Designing a minibinder for DNA protection during starvation protein 2

The target is bacterial DNA protection during starvation protein 2: MKTNIGLKDDVRQQITDKLAKLLADEFVLYTKTRNAHYNVEGIDFHSMHLFFQSQYEAIIVDVDAIAERIRHLGHYAPSSLKEYLALTQLSESRDNQGNDSASWIKDLCKDHEAIIIYLRENIDAIDDMHDQGTADFLTGLLEKHEEAAWMLRAHIK

The starting minibinder is: GDDEEERERLIRFLQLMLAWLKRQARKARRKIDRDPGDDRARRRFRRVQENIAEARAMLAELQ

A model of the two together, with the target as the first chain:
Amino acid sequence: MKTNIGLKDDVRQQITDKLAKLLADEFVLYTKTRNAHYNVEGIDFHSMHLFFQSQYEAIIVDVDAIAERIRHLGHYAPSSLKEYLALTQLSESRDNQGNDSASWIKDLCKDHEAIIIYLRENIDAIDDMHDQGTADFLTGLLEKHEEAAWMLRAHIK
Amino acid sequence: GDDEEERERLIRFLQLMLAWLKRQARKARRKIDRDPGDDRARRRFRRVQENIAEARAMLAELQ
Repeated sequence: MKTNIGLKDDVRQQITDKLAKLLADEFVLYTKTRNAHYNVEGIDFHSMHLFFQSQYEAIIVDVDAIAERIRHLGHYAPSSLKEYLALTQLSESRDNQGNDSASWIKDLCKDHEAIIIYLRENIDAIDDMHDQGTADFLTGLLEKHEEAAWMLRAHIK
Repeated sequence: GDDEEERERLIRFLQLMLAWLKRQARKARRKIDRDPGDDRARRRFRRVQENIAEARAMLAELQ
């Protein structure tokens, strides 16, 4: 049954392309946050171990929600690691090589900020395409990422 | 001294984490209220509550 929700096919495809890139970014961030959870060292190990776990558990909920949004637009979500690595703006390379919490936090904060910028740019574009539902959904994600980045920065200071 | 500054920093961070976790729990609860059969939201809520309990225990250890 064809999707008929008041958005033209090419518009739904353009929105899907934007969401697919976001999905890839979120999944890579999820993986990198798990890496921090497994490999953090230091006197603050227990608090940071819990924090990174809590963060990636929140991120995987967002991954599911983005994939579901793509499905609501009538498209298949990308779902392989190869697709995610091809789409993501994030790097698996680390600028900060230590296993202390500050090193992991700096890497993750840069990733959250990259996603924040991507979200901010695309919220306006998608609202201009008259998909207010997706724009509102992304606004919620923007707020979540801004808060996560703030919490990451707060630990260093 | 330095140990006390580190302890106070950890306390402040755990308090921020706890506030954040409570917001996550409220979001999951609202999803459950809208769809009581949403098993994923129920599992999320339970998981967040477990993380809240662990954060509270850490905070109690430091205070």

All structures and effects on binding here are computed predictions, and none has been tested by experiment.

Problem: What does F13->M/L14->M/R47->W do to the starting binder?

Solution: It is computed to be strongly unfavorable. In the starting design, F13 and L14 on the first helix rest against target M48, F51, H155 and S47, while R47 on the second forms a salt bridge with target E57. The variant cannot be placed reliably, so contacts cannot show which change matters.

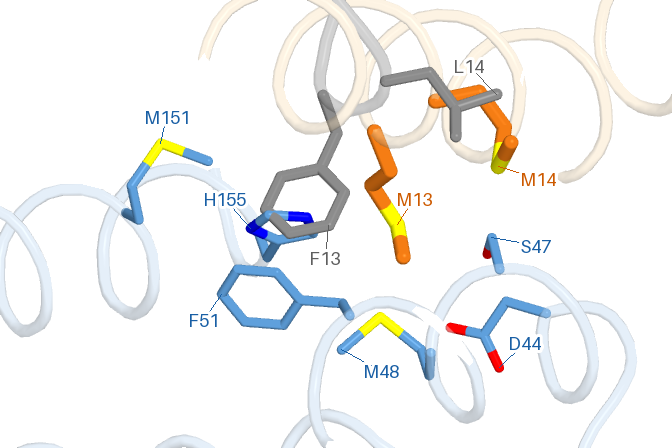
F13->M/L14->M near target S47, M48, F51 and H155, with old side chains gray, new ones orange and target residues blue. In every panel, a dashed line is a polar contact in that particular model; the description keeps to bonds found in a majority of the models.

Problem: How does L21->F/N51->F/A55->Q compare with the start?

Solution: The computed effect is strongly unfavorable. Binder N51 originally hydrogen bonds to target Q53, S54 and E57, which a phenylalanine side chain cannot do, while L21 and A55 only graze the target. All three replacements are larger, so crowding is plausible, but no dependable pose emerges to confirm it.

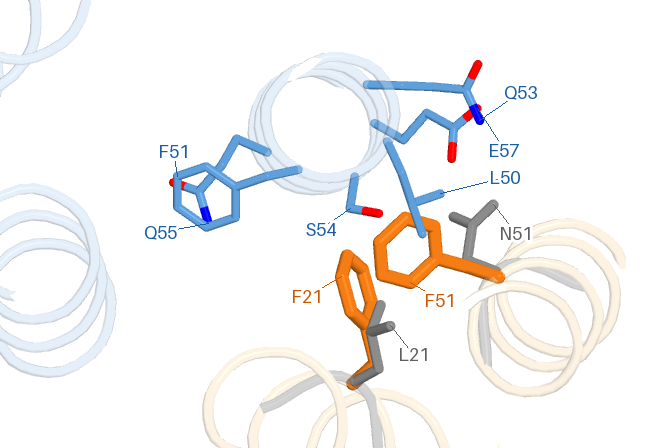
N51->F and L21->F, overlaid on the earlier design's pose, near target L50, Q53, S54 and E57.

Problem: What follows from R9->M/K27->Y/R47->Y?

Solution: This variant is computed to be very unfavorable. The new tyrosines hydrogen bond to target E147 and Q53, but the binder gives up R9's bond to the target H155 backbone and R47's salt bridge. The pose shifts, separating binder F13 from target F51 and binder W20 from target S54 and A58. Those losses probably outweigh the new bonds.

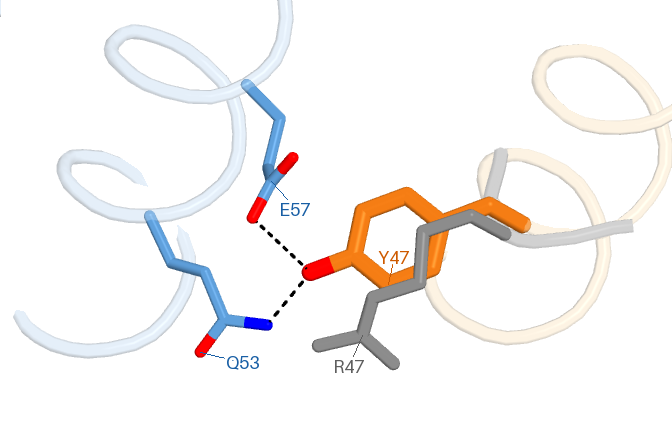
R47->Y beside target Q53 and E57.

Problem: What happens with L14->M/M17->A/W20->Q, all on the first helix?

Solution: Together they are computed to be strongly unfavorable. Binder M17 normally covers target L50 and F51, and W20 spreads across target S54, Q55, A58, E147 and M151. Alanine and glutamine offer much less nonpolar surface, which may be why the model finds no convincing placement.

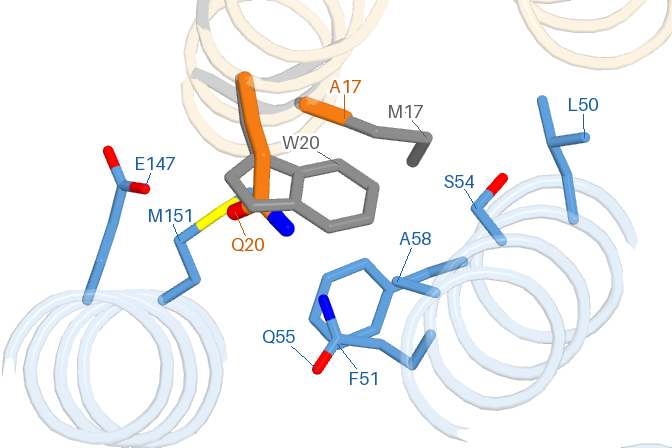
W20->Q and M17->A, superimposed on the earlier design's pose, near target L50, F51, A58 and M151.

Problem: What does E54->Y do on its own?

Solution: Even alone, it is computed to be highly unfavorable. Binder E54, on the second helix, lies against target L50. An aromatic ring might seem a natural partner for leucine, yet the binding pose becomes uncertain, and the contacts do not explain why.

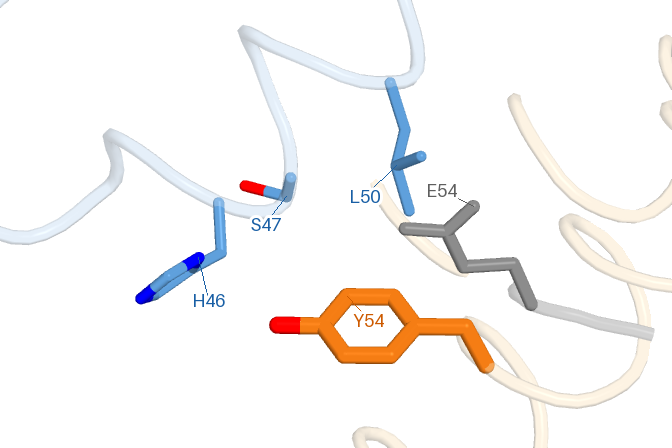
E54->Y near target H46, S47 and L50.

Problem: How does L14->P/K27->E/R47->K fare?

Solution: It is computed to be unfavorable by a wide margin. Binder E27 turns a like-charge encounter with target K144 into a salt bridge, and K47 keeps the bridge to target E57. However, binder F13 again loses target F51, and W20 loses target S54. P14 still touches target S47, but proline interrupts helical hydrogen bonding and may distort the first helix.

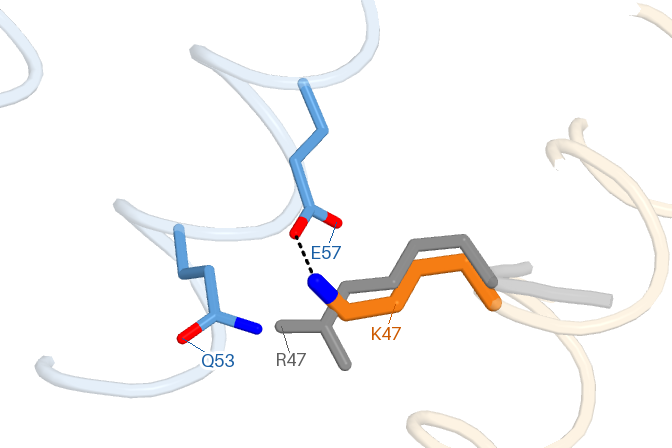
R47->K, from the combined variant, with target Q53 and E57.

Problem: And R47->K by itself?

Solution: The change is computed to be about neutral, so the start remains the best design so far. Lysine preserves the positive charge and the salt bridge to target E57. This points to L14->P, K27->E or both as the source of the previous setback.

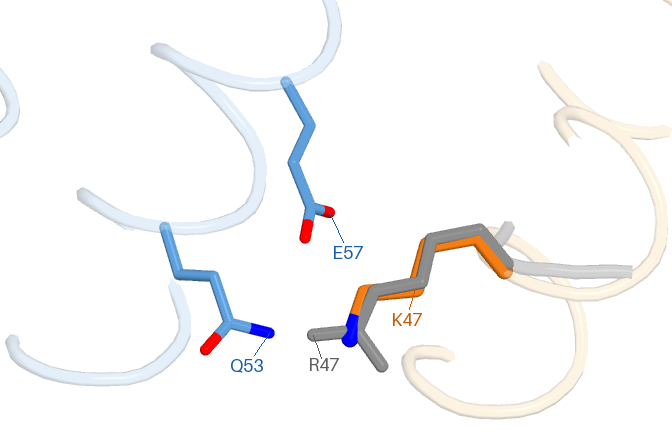
R47->K alone, with target Q53 and E57.

Problem: What is the effect of R44->Y on the second helix?

Solution: It is computed to be favorable and is carried forward. Binder R44 touches target A58 and V61, and tyrosine keeps both while adding target E57. Its ring probably suits this small nonpolar patch better than a charged group does. Elsewhere, binder Q24 gains a hydrogen bond to target E147.

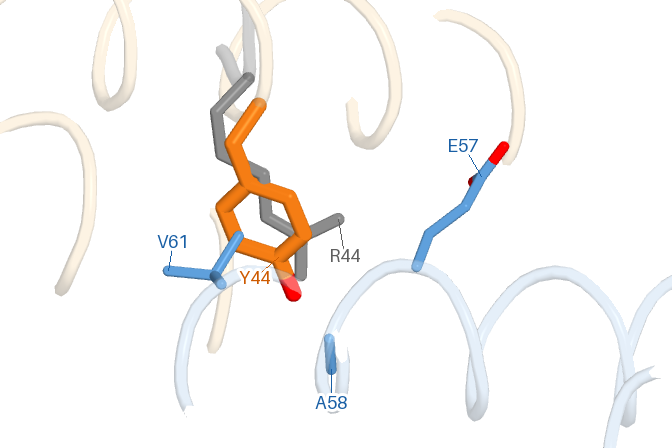
R44->Y against target E57, A58 and V61.

Problem: With Y44 in place, what does D2->M/L10->E/M58->I do?

Solution: This variant is computed to be favorable and becomes the best design so far. Binder M2, in a loop, reaches the nonpolar target I43, where aspartate had no steady contact. E10 adds hydrogen bonds to target S47 and H155, despite sitting near the target's negative D44. I58 keeps target H46 and L50 but releases S47. No one change can be given the credit.

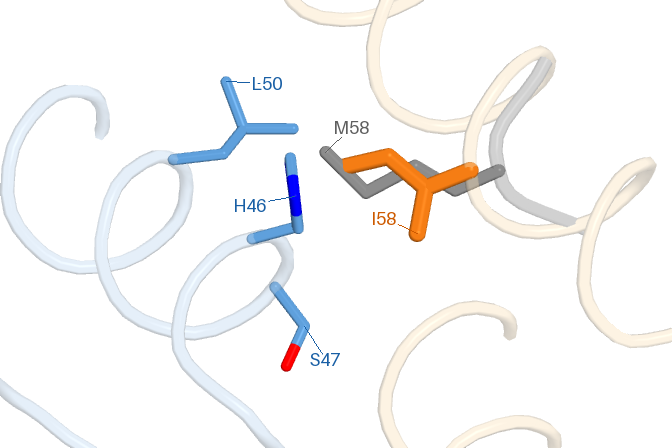
M58->I beside target H46, S47 and L50.

Problem: How does the updated design respond to M2->L/R23->Y/R40->K?

Solution: The result is computed to be unfavorable. Binder K40 retains arginine's salt bridges to target D64 and E68, but L2 lets go of target I43, and Y23 merely brushes target E147 where arginine made a salt bridge. Binder E10 also loses its bond to target H155. These losses are the likelier cause.

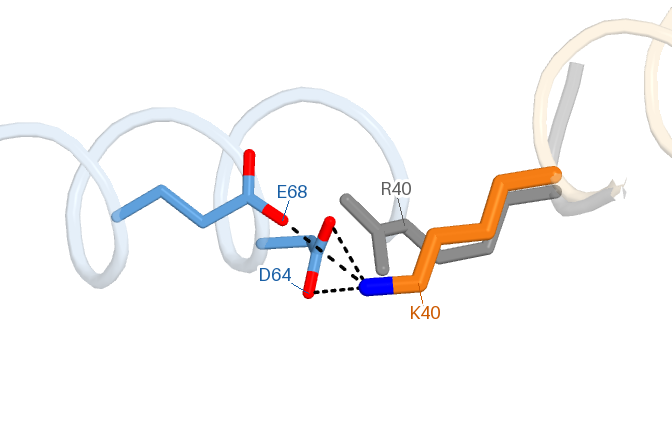
R40->K with target D64 and E68.

Problem: What about N51->S?

Solution: Its computed effect is roughly neutral, and N51 stays. Asparagine hydrogen bonds to target Q53, S54 and E57, whereas the shorter serine hardly reaches the surface. Those bonds apparently add little, perhaps because water can satisfy the same groups.

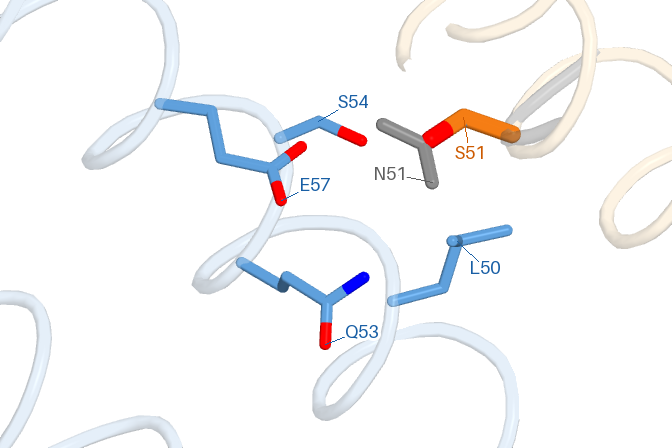
N51->S near target L50, Q53, S54 and E57.

Problem: What comes of R9->H/R40->V/A53->G?

Solution: The set is computed to be favorable, and all three changes are kept. Binder R9 by now only skims target H155, whereas H9 rests against it and hydrogen bonds to its backbone. V40 trades the salt bridges to target D64 and E68 for nonpolar contact with target V61. Position 53 has no steady contact before or after. Closer packing may explain the gain, though the changes are not tested separately.

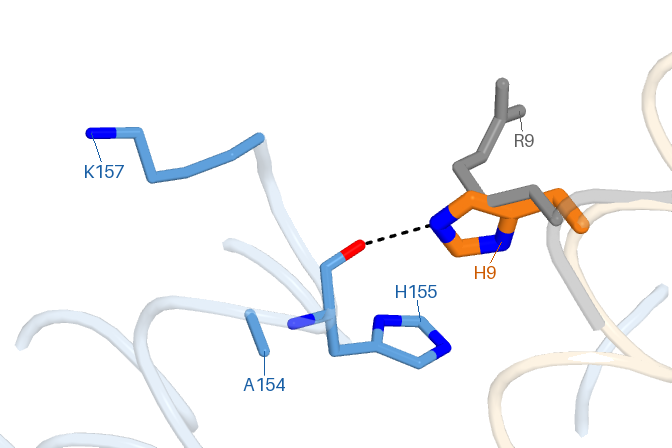
R9->H near target A154, H155 and K157.

Problem: How does L16->I/A55->R/I58->W compare with this best design so far?

Solution: It is computed to be strongly unfavorable. Binder I16 keeps leucine's contacts with target W150 and M151, and R55 adds hydrogen bonds to target S54 and the L50 backbone. But binder W58 and M17 both lose target L50, and L14 loses target S47. The bulkier second helix may be prying the first away.

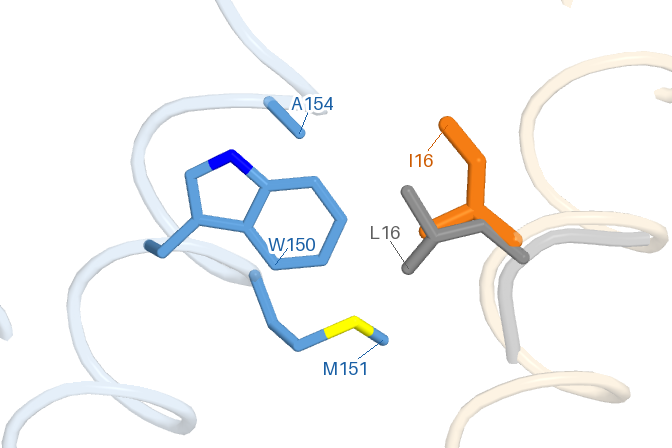
L16->I beside target W150, M151 and A154.

Problem: What does H9->Y/E10->D/R23->A do to the first helix's side of the interface?

Solution: The computed outcome is unfavorable. Binder Y9 moves from target H155 to K157, and the shorter D10 keeps its bond to target S47 but not to H155. A23 cannot form the salt bridge with target E147, and binder M2 leaves target I43. Any of these losses could contribute.

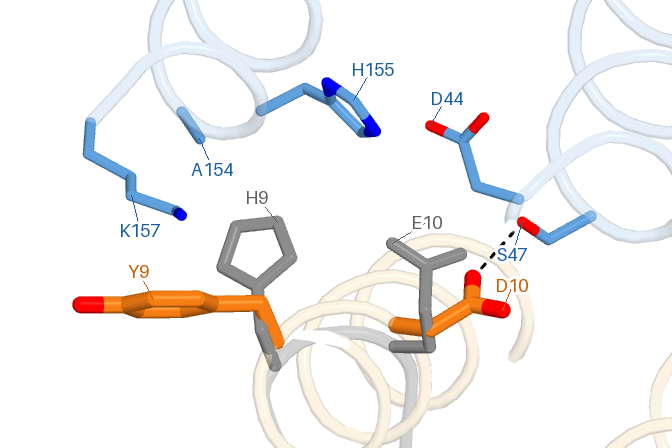
E10->D and H9->Y near target D44, S47, H155 and K157.

Problem: Where does M17->D/W20->F/R47->Q lead?

Solution: This variant is computed to be very unfavorable, and its pose is unresolved. Binder D17 puts a charge where methionine met the nonpolar target L50 and F51. F20 is smaller than tryptophan and cannot make its hydrogen bond to target E147, while Q47 lacks the charge to pair with target E57. Each is a plausible cost.

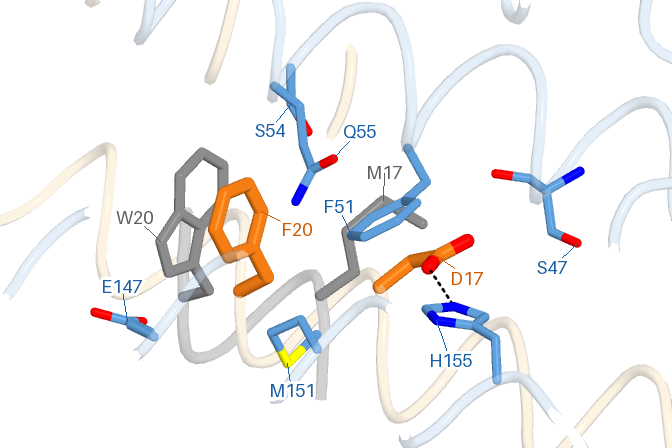
W20->F and M17->D near target F51, S54, E147 and M151.

Problem: How does H9->T/Y44->K/N51->R turn out?

Solution: It is computed to be strongly unfavorable. Binder R51 gains a salt bridge to target E57, but T9 and E10 no longer bond to target H155. K44 leaves the patch around target A58 and V61 and ends up near the target's own K144. Lost packing and charge repulsion probably outweigh the new bridge.

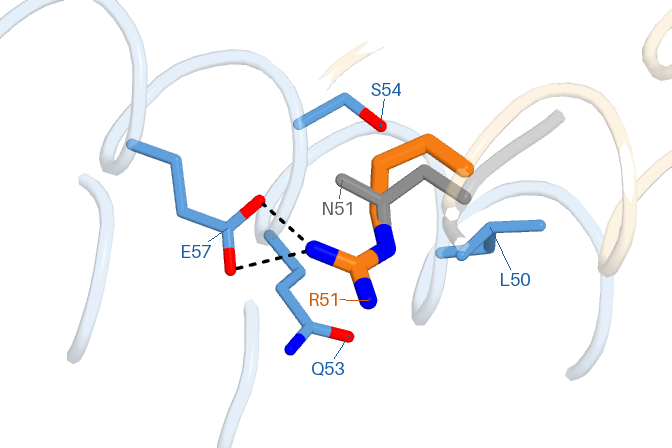
N51->R with target L50, Q53, S54 and E57.

The best design overall carries D2->M/R9->H/L10->E/R40->V/R44->Y/A53->G/M58->I. It is computed to be far more favorable than the start, with a confidently predicted interface.

Its sequence is: GMDEEEREHEIRFLQLMLAWLKRQARKARRKIDRDPGDDVARRYFRRVQENIGEARAILAELQ

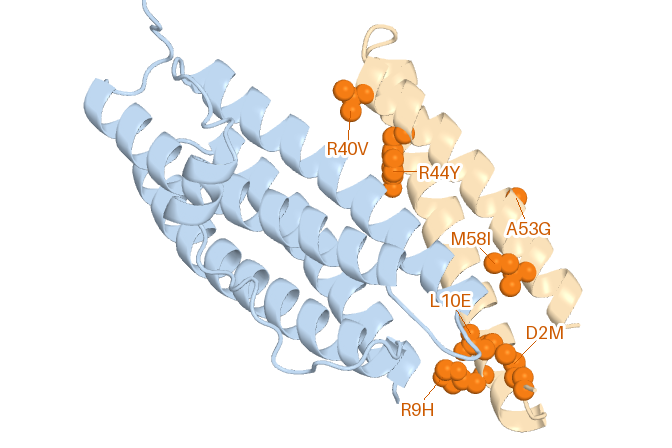
The whole final complex, with the target pale blue, the binder pale orange and side chains that differ from the start as orange spheres.

Against this target, the predictions favor large nonpolar side chains along the binder's first helix, with F13, M17 and W20 covering the surface around target L50, F51 and M151. Polar partners flank them: binder H9 and E10 bond to target H155, and R23 pairs with target E147. In the binder's opening loop, M2 reaches target I43. Most of this evidence comes from combined changes.

On the second helix, the clearest preference is for tyrosine at 44, against target E57, A58 and V61, the only gain traced to a single change. Moderately sized nonpolar residues fit at binder positions 40 and 58, either arginine or lysine serves at 47, and either asparagine or serine at 51. The predictions argue against tyrosine at 54 and, less directly, against proline in the first helix, shrinking or charging its nonpolar face, and bulky residues at 51, 55 or 58. They do not reward new hydrogen bonds or salt bridges that come at the expense of the central packing.